Client: How does a binder grip both an exposed strand and a helix that mixes charged and oily side chains? That is the site on this type II toxin-antitoxin system HicB family antitoxin, from the DPANN group.

The target sequence is: MTQAFDVVVNEEYLNKKKVFVAHCLNLGIASQGNTIEEAMANIKDAIKLYLEENPEEAPDTEDLLPPMATRIFL

My starting nanobody, numbered sequentially along its chain, is: QVQLVESGGGSVQAGGSLRLSCAASGYTYSIYAMAWFRQAPGKGDERVAVINTDKGSTNYADSVKGRFTISQDNAKNTVYLQMNSLKPEDTALYYCASYRLLPGNIITKNWGQGTQVTVSS

Predicted starting complex, target first:
């Protein structure tokens, strides 16, 4: 059974340098990378490590739509 | 801010054994796990073993279960990988990694330079 996790990658500044931060919404953990690909690889590794120590926190997202991300203006 | 130095690599015939070491220094106070990864030519990185430095719990890739053992010293700043029953398929550059939990639930990794393991038929 494939487990699915909802990840949002944000561009953020760290010491005047842009980095990508991948946030796992289901688990409330995050990882960084200098590229989107690196941030995604790092969050996958972090999720695996986290669930090895906290297996009961594995989310059940199979019946839910993926999150929707947008920017709104006021 | 964490420096990792691997040692113990080398060449060995199939069926042989090697023991890798990884010493951590610098900002080690926030390290909660350490792991060994490997990269063979033409393949992506594979995490072969991980140890929780506080609890001592371990996990292994299926490809190495029963053959490789990860362990740590009493100070928990050095981890080892005992590699037994080595196969040519285990030939790779082996790196250690440290995992740190930063404020904001950010999990970050630091890598060593790696040590080459070559297993000949």
């Amino acid at each position: 059974m494939t487990q699915a996790f909802d990840v949002v990658v944000n561009e953020e500044y760290l010491n005047k340098k842009k980095v990508f931060v991948a946030h796992c919404l289901n688990l409330g953990i995050a990882s960084q990378g200098n590229t989107i690909e690196e941030a995604m690889a790092n969050i996958k590794d972090a999720i695996k490590l986290y669930l090895e120590e906290n297996p009961e926190e594995a989310p059940d997202t199979e019946d839910l739509l993926p999150p929707m991300a947008t920017r709104i203006f006021l | 801010q964490v420096q990792l130095v691997e040692s113990g690599g080398g060449s060995v015939q199939a069926g042989g054994s090697l023991r890798l070491s990884c010493a951590a220094s610098g900002y080690t106070y926030s390290i909660y796990a350490m792991a060994w990864f490997r990269q063979a030519p033409g393949k992506g990185d594979e995490r072969v073993a991980v140890i929780n430095t506080d609890k001592g719990s371990t996990n292994y890739a299926d490809s190495v279960k029963g053959r490789f053992t990860i362990s740590q010293d009493n100070a928990k700043n050095t981890v080892y990988l005992q590699m037994n029953s080595l196969k040519p398929e285990d030939t790779a550059l082996y790196y250690c990694a440290s995992y740190r939990l930063l404020p904001g639930n950010i999990i970050t990794k630091n890598w060593g330079q790696g040590t080459q393991v070559t297993v000949s038929s």

Consultant: Strand edges offer backbone hydrogen bonds, while a mixed surface calls for covering carbon without stranding charges. Here the binder's CDR3 pairs with the strand around target Ala30, while CDR1, CDR2 and other side chains meet the helix bearing target Asp45, Leu49, Glu52 and Glu53. All structures are models, so every binding effect is a prediction, not a measurement.

Client: What does Y99F/I106Y do in CDR3?

Consultant: Predicted affinity decreases. Binder Phe99 still rests against target Asp45 and Leu49 but lacks the hydroxyl that bonded to Asp45. Binder Ile106 only grazed the strand, whereas Tyr106 contacts target Val21 and Ala30 and hydrogen-bonds to Glu12. These gains evidently fall short, though neither change can be blamed individually. The starting design remains the parent.

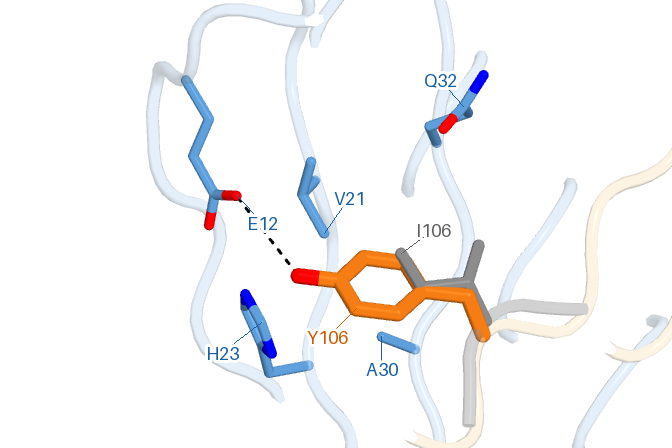
I106Y near target Glu12, Val21 and Ala30, with the old side chain gray, the new one orange and target residues blue. The close-ups each come from a single predicted structure, whose polar contacts are dashed; some don't hold up in repeat predictions, and the text doesn't count them.

Client: And Y29D/D54G, in CDR1 and CDR2?

Consultant: The pair is predicted to be neutral and is not kept. Neither binder position touches the target consistently, before or after. Elsewhere, binder Lys109 loses its hydrogen bond to target Asn42, at no evident net cost.

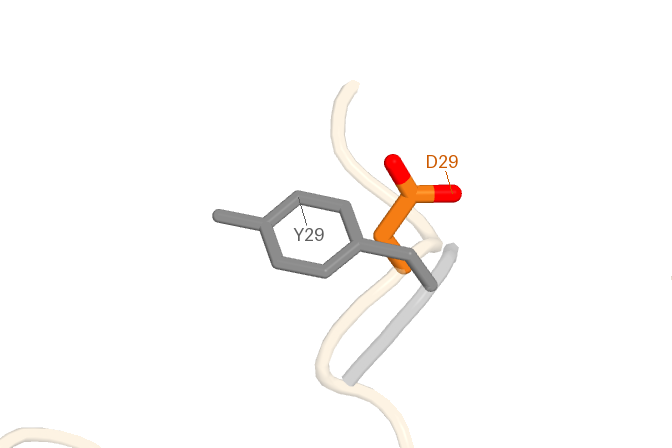
Y29D, with no target residue close enough to draw.

Client: How about S57R/I106L?

Consultant: Computed binding goes up, making this the parent. In CDR2, binder Ser57 hydrogen-bonded to target Glu53, which Arg57 only brushes in this model. Binder Leu106 lies against target Ala30, Ser31 and Gln32 more fully than isoleucine did. Branching farther from the backbone may suit that surface, but arginine's charge could also help.

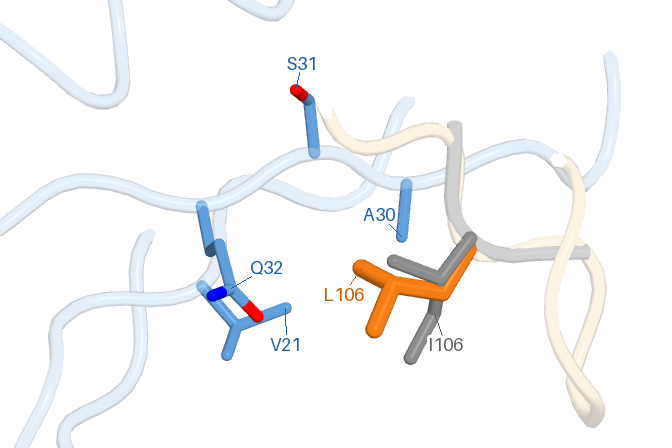
I106L beside target Ala30, Ser31 and Gln32.

Client: What happens with V50A/N105D?

Consultant: Predicted affinity decreases sharply, and no reliable complex emerges. Binder Val50, in CDR2, lightly touches target Leu49 and Glu52, and alanine has less reach. Binder Asn105, in CDR3, hydrogen-bonds to the backbone of target Gly28, and aspartate lacks its donor group. Either could matter.

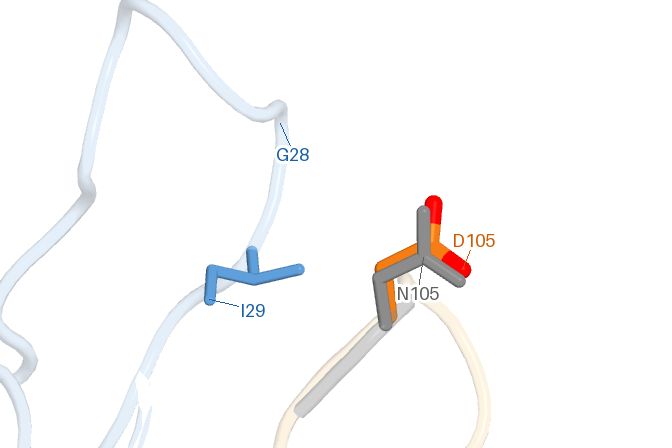
N105D near target Gly28 and Ile29.

Client: What about N52S/I107E?

Consultant: That is predicted to be strongly deleterious, leaving the binding mode uncertain. In the parent, binder Asn52 bonds to target Glu53 from CDR2. Binder Ile107 covers target Ile29 and Ala46 while its backbone bonds to Ala30 and Ser31. Putting a carboxylate on that nonpolar patch is probably costly, and serine may fall short of Glu53.

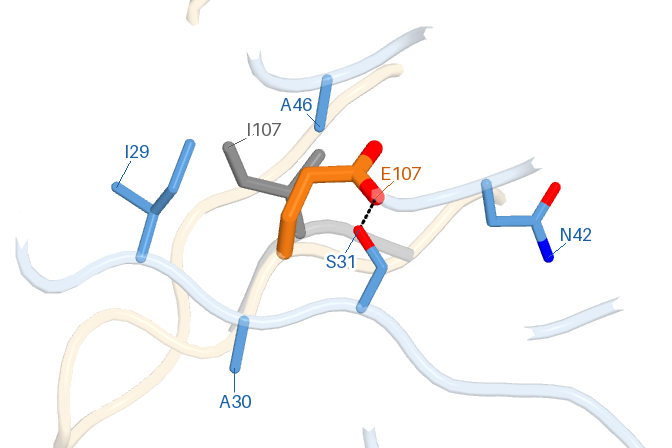
I107E among target Ile29, Ala30, Ser31 and Ala46.

Client: Does K55R matter?

Consultant: It is predicted to be neutral, so the parent stands. Either side chain at this CDR2 position keeps a positive charge and only skims target Glu53. Binder Ile107 also loses contact with target Ile29, without apparent penalty.

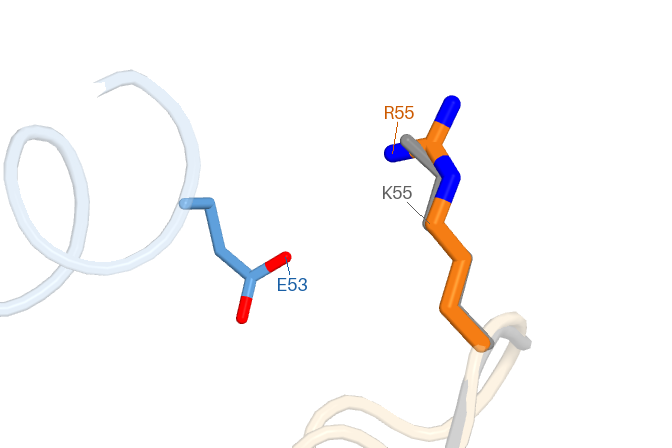
K55R near target Glu53.

Client: Where does Y32K/L106G land?

Consultant: Computed binding goes down steeply, with no dependable pose. Binder Tyr32, in CDR1, covers target Leu49, a job that charged lysine is less suited to. Glycine removes binder Leu106's side chain from the strand and may loosen the loop. Their shares cannot be separated.

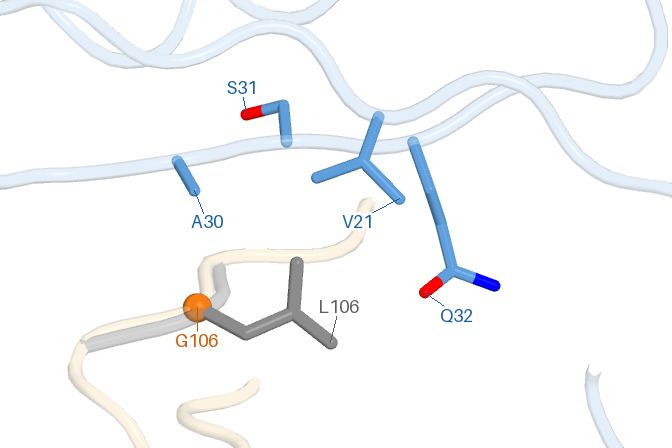
L106G beside target Ala30, Ser31 and Gln32.

Client: And Y99R/N105D?

Consultant: Predicted affinity decreases greatly, and the binder cannot be placed with confidence. Arginine might pair with target Asp45, but it replaces the binder ring that also covers target Leu49. N105D again removes the donor for target Gly28.

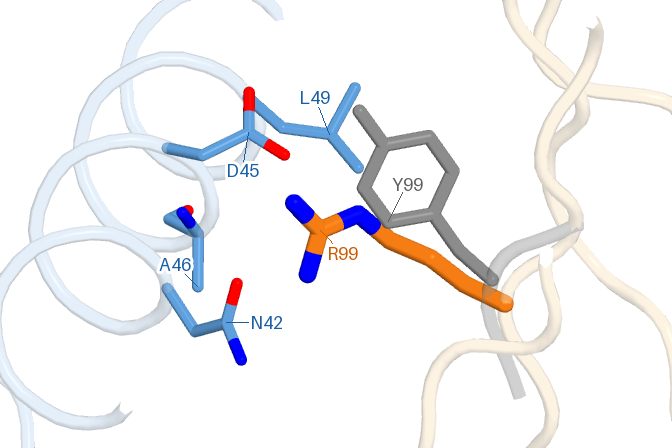
Y99R laid onto the parent's pose, near target Asp45 and Leu49.

Client: What does N105D do alone?

Consultant: It is predicted to be deleterious, though less severely. Binder Asp105 keeps the main-chain bond with target Ala30 but loses the bond to Gly28, consistent with the amide being a needed donor. The milder loss suggests that V50A and Y99R each added damage. The parent is unchanged.

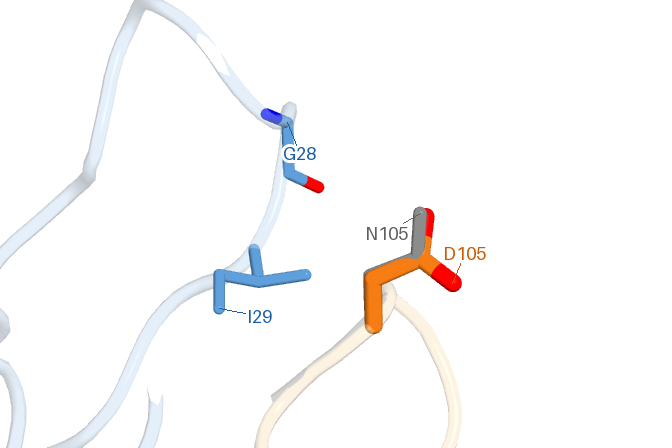
N105D alongside target Gly28 and Ile29.

Client: How does Y99F/K109P fare?

Consultant: Predicted affinity increases, and this mutant becomes the parent. Binder Phe99 keeps its contacts with target Asp45 and Leu49, minus the hydrogen bond. In CDR3, binder Lys109 had a salt bridge to target Asp45 and a hydrogen bond to Asn42; Pro109 simply rests on Asn42. Binder Ala33 also leaves target Leu49. Lost contacts don't explain a gain. Proline may stiffen the loop, but its effect is not isolated.

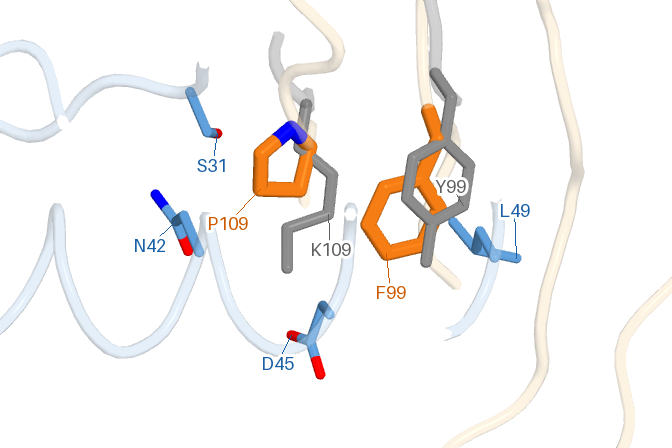
Y99F and K109P with target Asn42, Asp45 and Leu49.

Client: What of L106Y/P109Y?

Consultant: The pair is predicted to be highly deleterious, and no trustworthy pose results. Binder Leu106 sits on target Ala30 and Ser31, and Pro109 on target Asn42. Bulky rings may crowd these spots, and any rigidity from proline is lost.

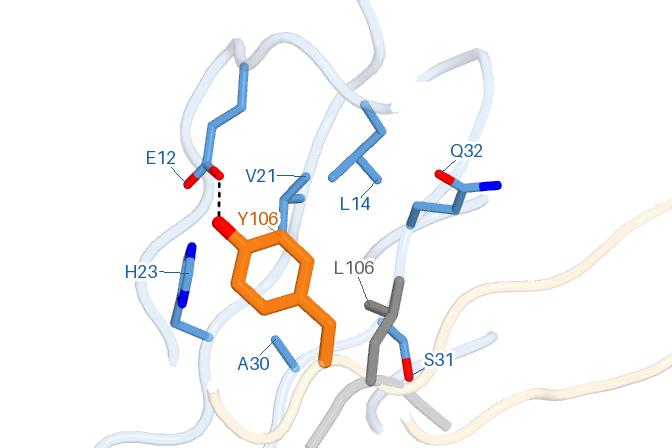
L106Y near target Val21, Ala30 and Ser31.

Client: What is the effect of F99I?

Consultant: Computed binding goes down dramatically, without a credible docked structure. This single change shows that hydrophobicity alone is insufficient at binder position 99. Isoleucine, shorter and branched near the backbone, probably cannot span target Asp45 and Leu49 as a flat ring does.

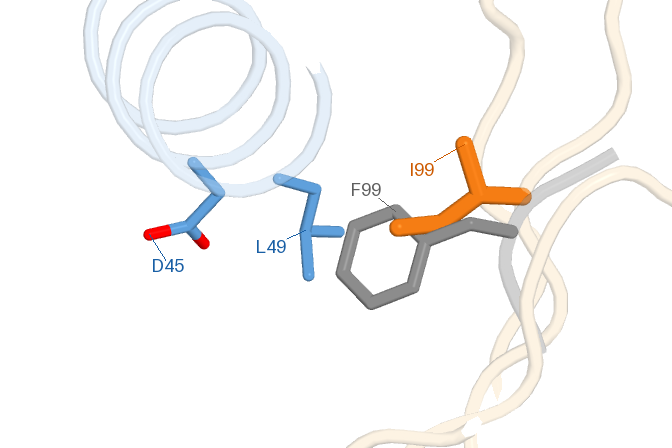
F99I facing target Asp45 and Leu49.

Client: And R57Q/L106F?

Consultant: Predicted affinity decreases. In the current parent, binder Arg57 forms a salt bridge with target Glu53; Gln57 instead bonds to the backbone of target Glu52. Binder Phe106 adds target Val21 to leucine's contacts, and binder Ala33 returns to target Leu49. The lost charge pair may outweigh this extra packing, or the ring may fit less well. Neither change is kept.

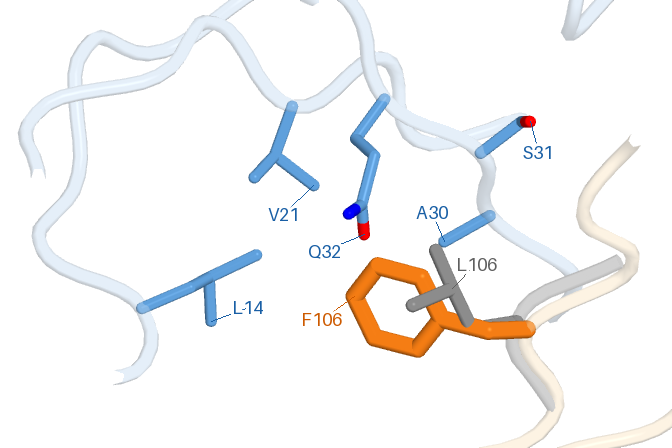
L106F near target Val21, Ala30 and Ser31.

Client: What comes of F99V/L106T?

Consultant: Computed binding goes down by a wide margin, and the pose is unresolved. Both binder side chains shrink and branch near the backbone. Valine probably shares isoleucine's difficulty over target Leu49, while threonine offers less nonpolar surface to target Ala30 and Ser31.

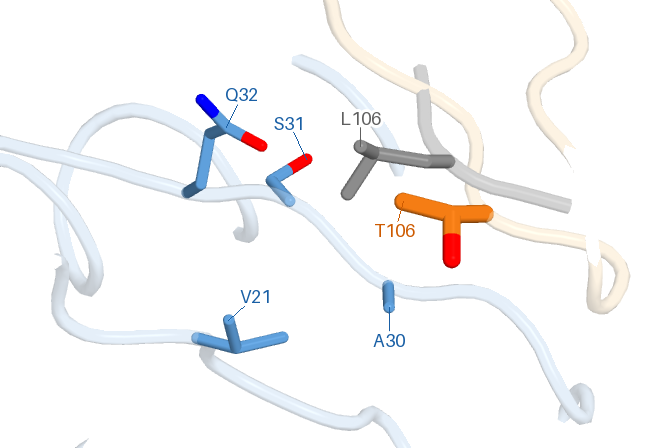
L106T beside target Ala30 and Ser31.

Client: How about R57E/F99L?

Consultant: It is predicted to be severely deleterious, with no convincing complex. Binder Glu57 would put a like charge where arginine pairs with target Glu53, and Leu99 removes the ring over target Asp45 and Leu49. With both changed, leucine cannot be judged alone.

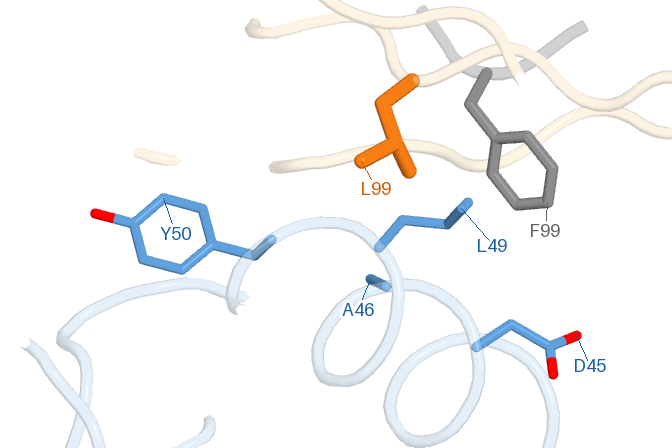
F99L near target Asp45 and Leu49.

Client: What does Y29D do by itself?

Consultant: It is predicted to be beneficial and joins the parent. Binder position 29 still makes no lasting target contact, so the cause is unclear. Framework Arg47 of the binder no longer sits against target Lys48, which may ease repulsion, though any link is indirect. The earlier neutral result involved D54G and a different parent.

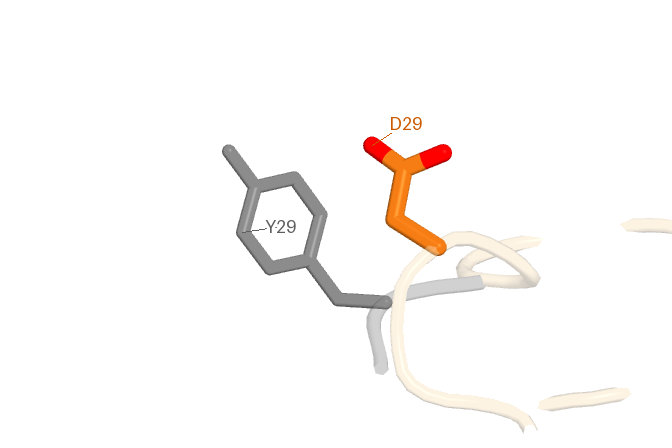
Y29D, with no target residue within drawing range.

Client: And N52D/F99R?

Consultant: Predicted affinity decreases drastically, and the models give no firm pose. Binder Asn52 lies against target Glu53, which would probably repel aspartate. Arginine again displaces the binder's ring from target Leu49. Both are plausible causes, and the parent stays.

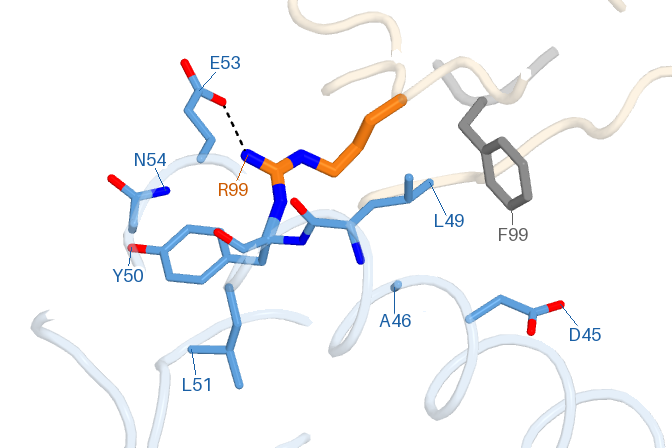
F99R near target Asp45, Leu49 and Glu53.

Client: Which design is best overall?

Consultant: The one carrying Y29D/S57R/Y99F/I106L/K109P. Its predicted affinity is far above the starting design's, although confidence in the modeled interface is only moderate.

Its sequence is: QVQLVESGGGSVQAGGSLRLSCAASGYTDSIYAMAWFRQAPGKGDERVAVINTDKGRTNYADSVKGRFTISQDNAKNTVYLQMNSLKPEDTALYYCASFRLLPGNLITPNWGQGTQVTVSS

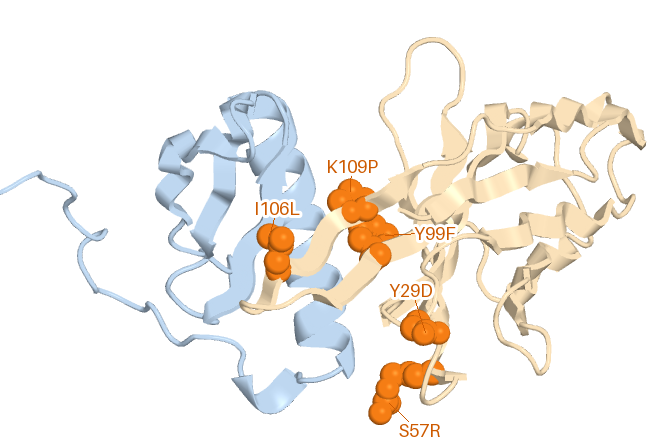
The final complex, with the target pale blue, the binder pale orange and side chains that differ from the start as orange spheres.

Client: So what does this target want from a binder?

Consultant: Along the strand, the predictions favor CDR3 backbone pairing with target Ala30 and Ser31, a donor such as binder Asn105 for target Gly28, and nonpolar side chains like binder Leu106 and Ile107.

On the helix, they favor an aromatic ring at binder position 99 over target Asp45 and Leu49, with binder Tyr32 also covering Leu49. Binder Arg47 and Arg57 complement target Glu52 and Glu53, supported by neutral binder Asn59 and Asn52. Binder Pro109 sits on target Asn42, and binder Asp29 is favored without touching the target.

The clearest things to avoid are isoleucine at binder position 99 and aspartate at 105. Paired changes also caution against other nonaromatic residues at 99, very small or aromatic ones at 106, and acids at 52, 57 or 107.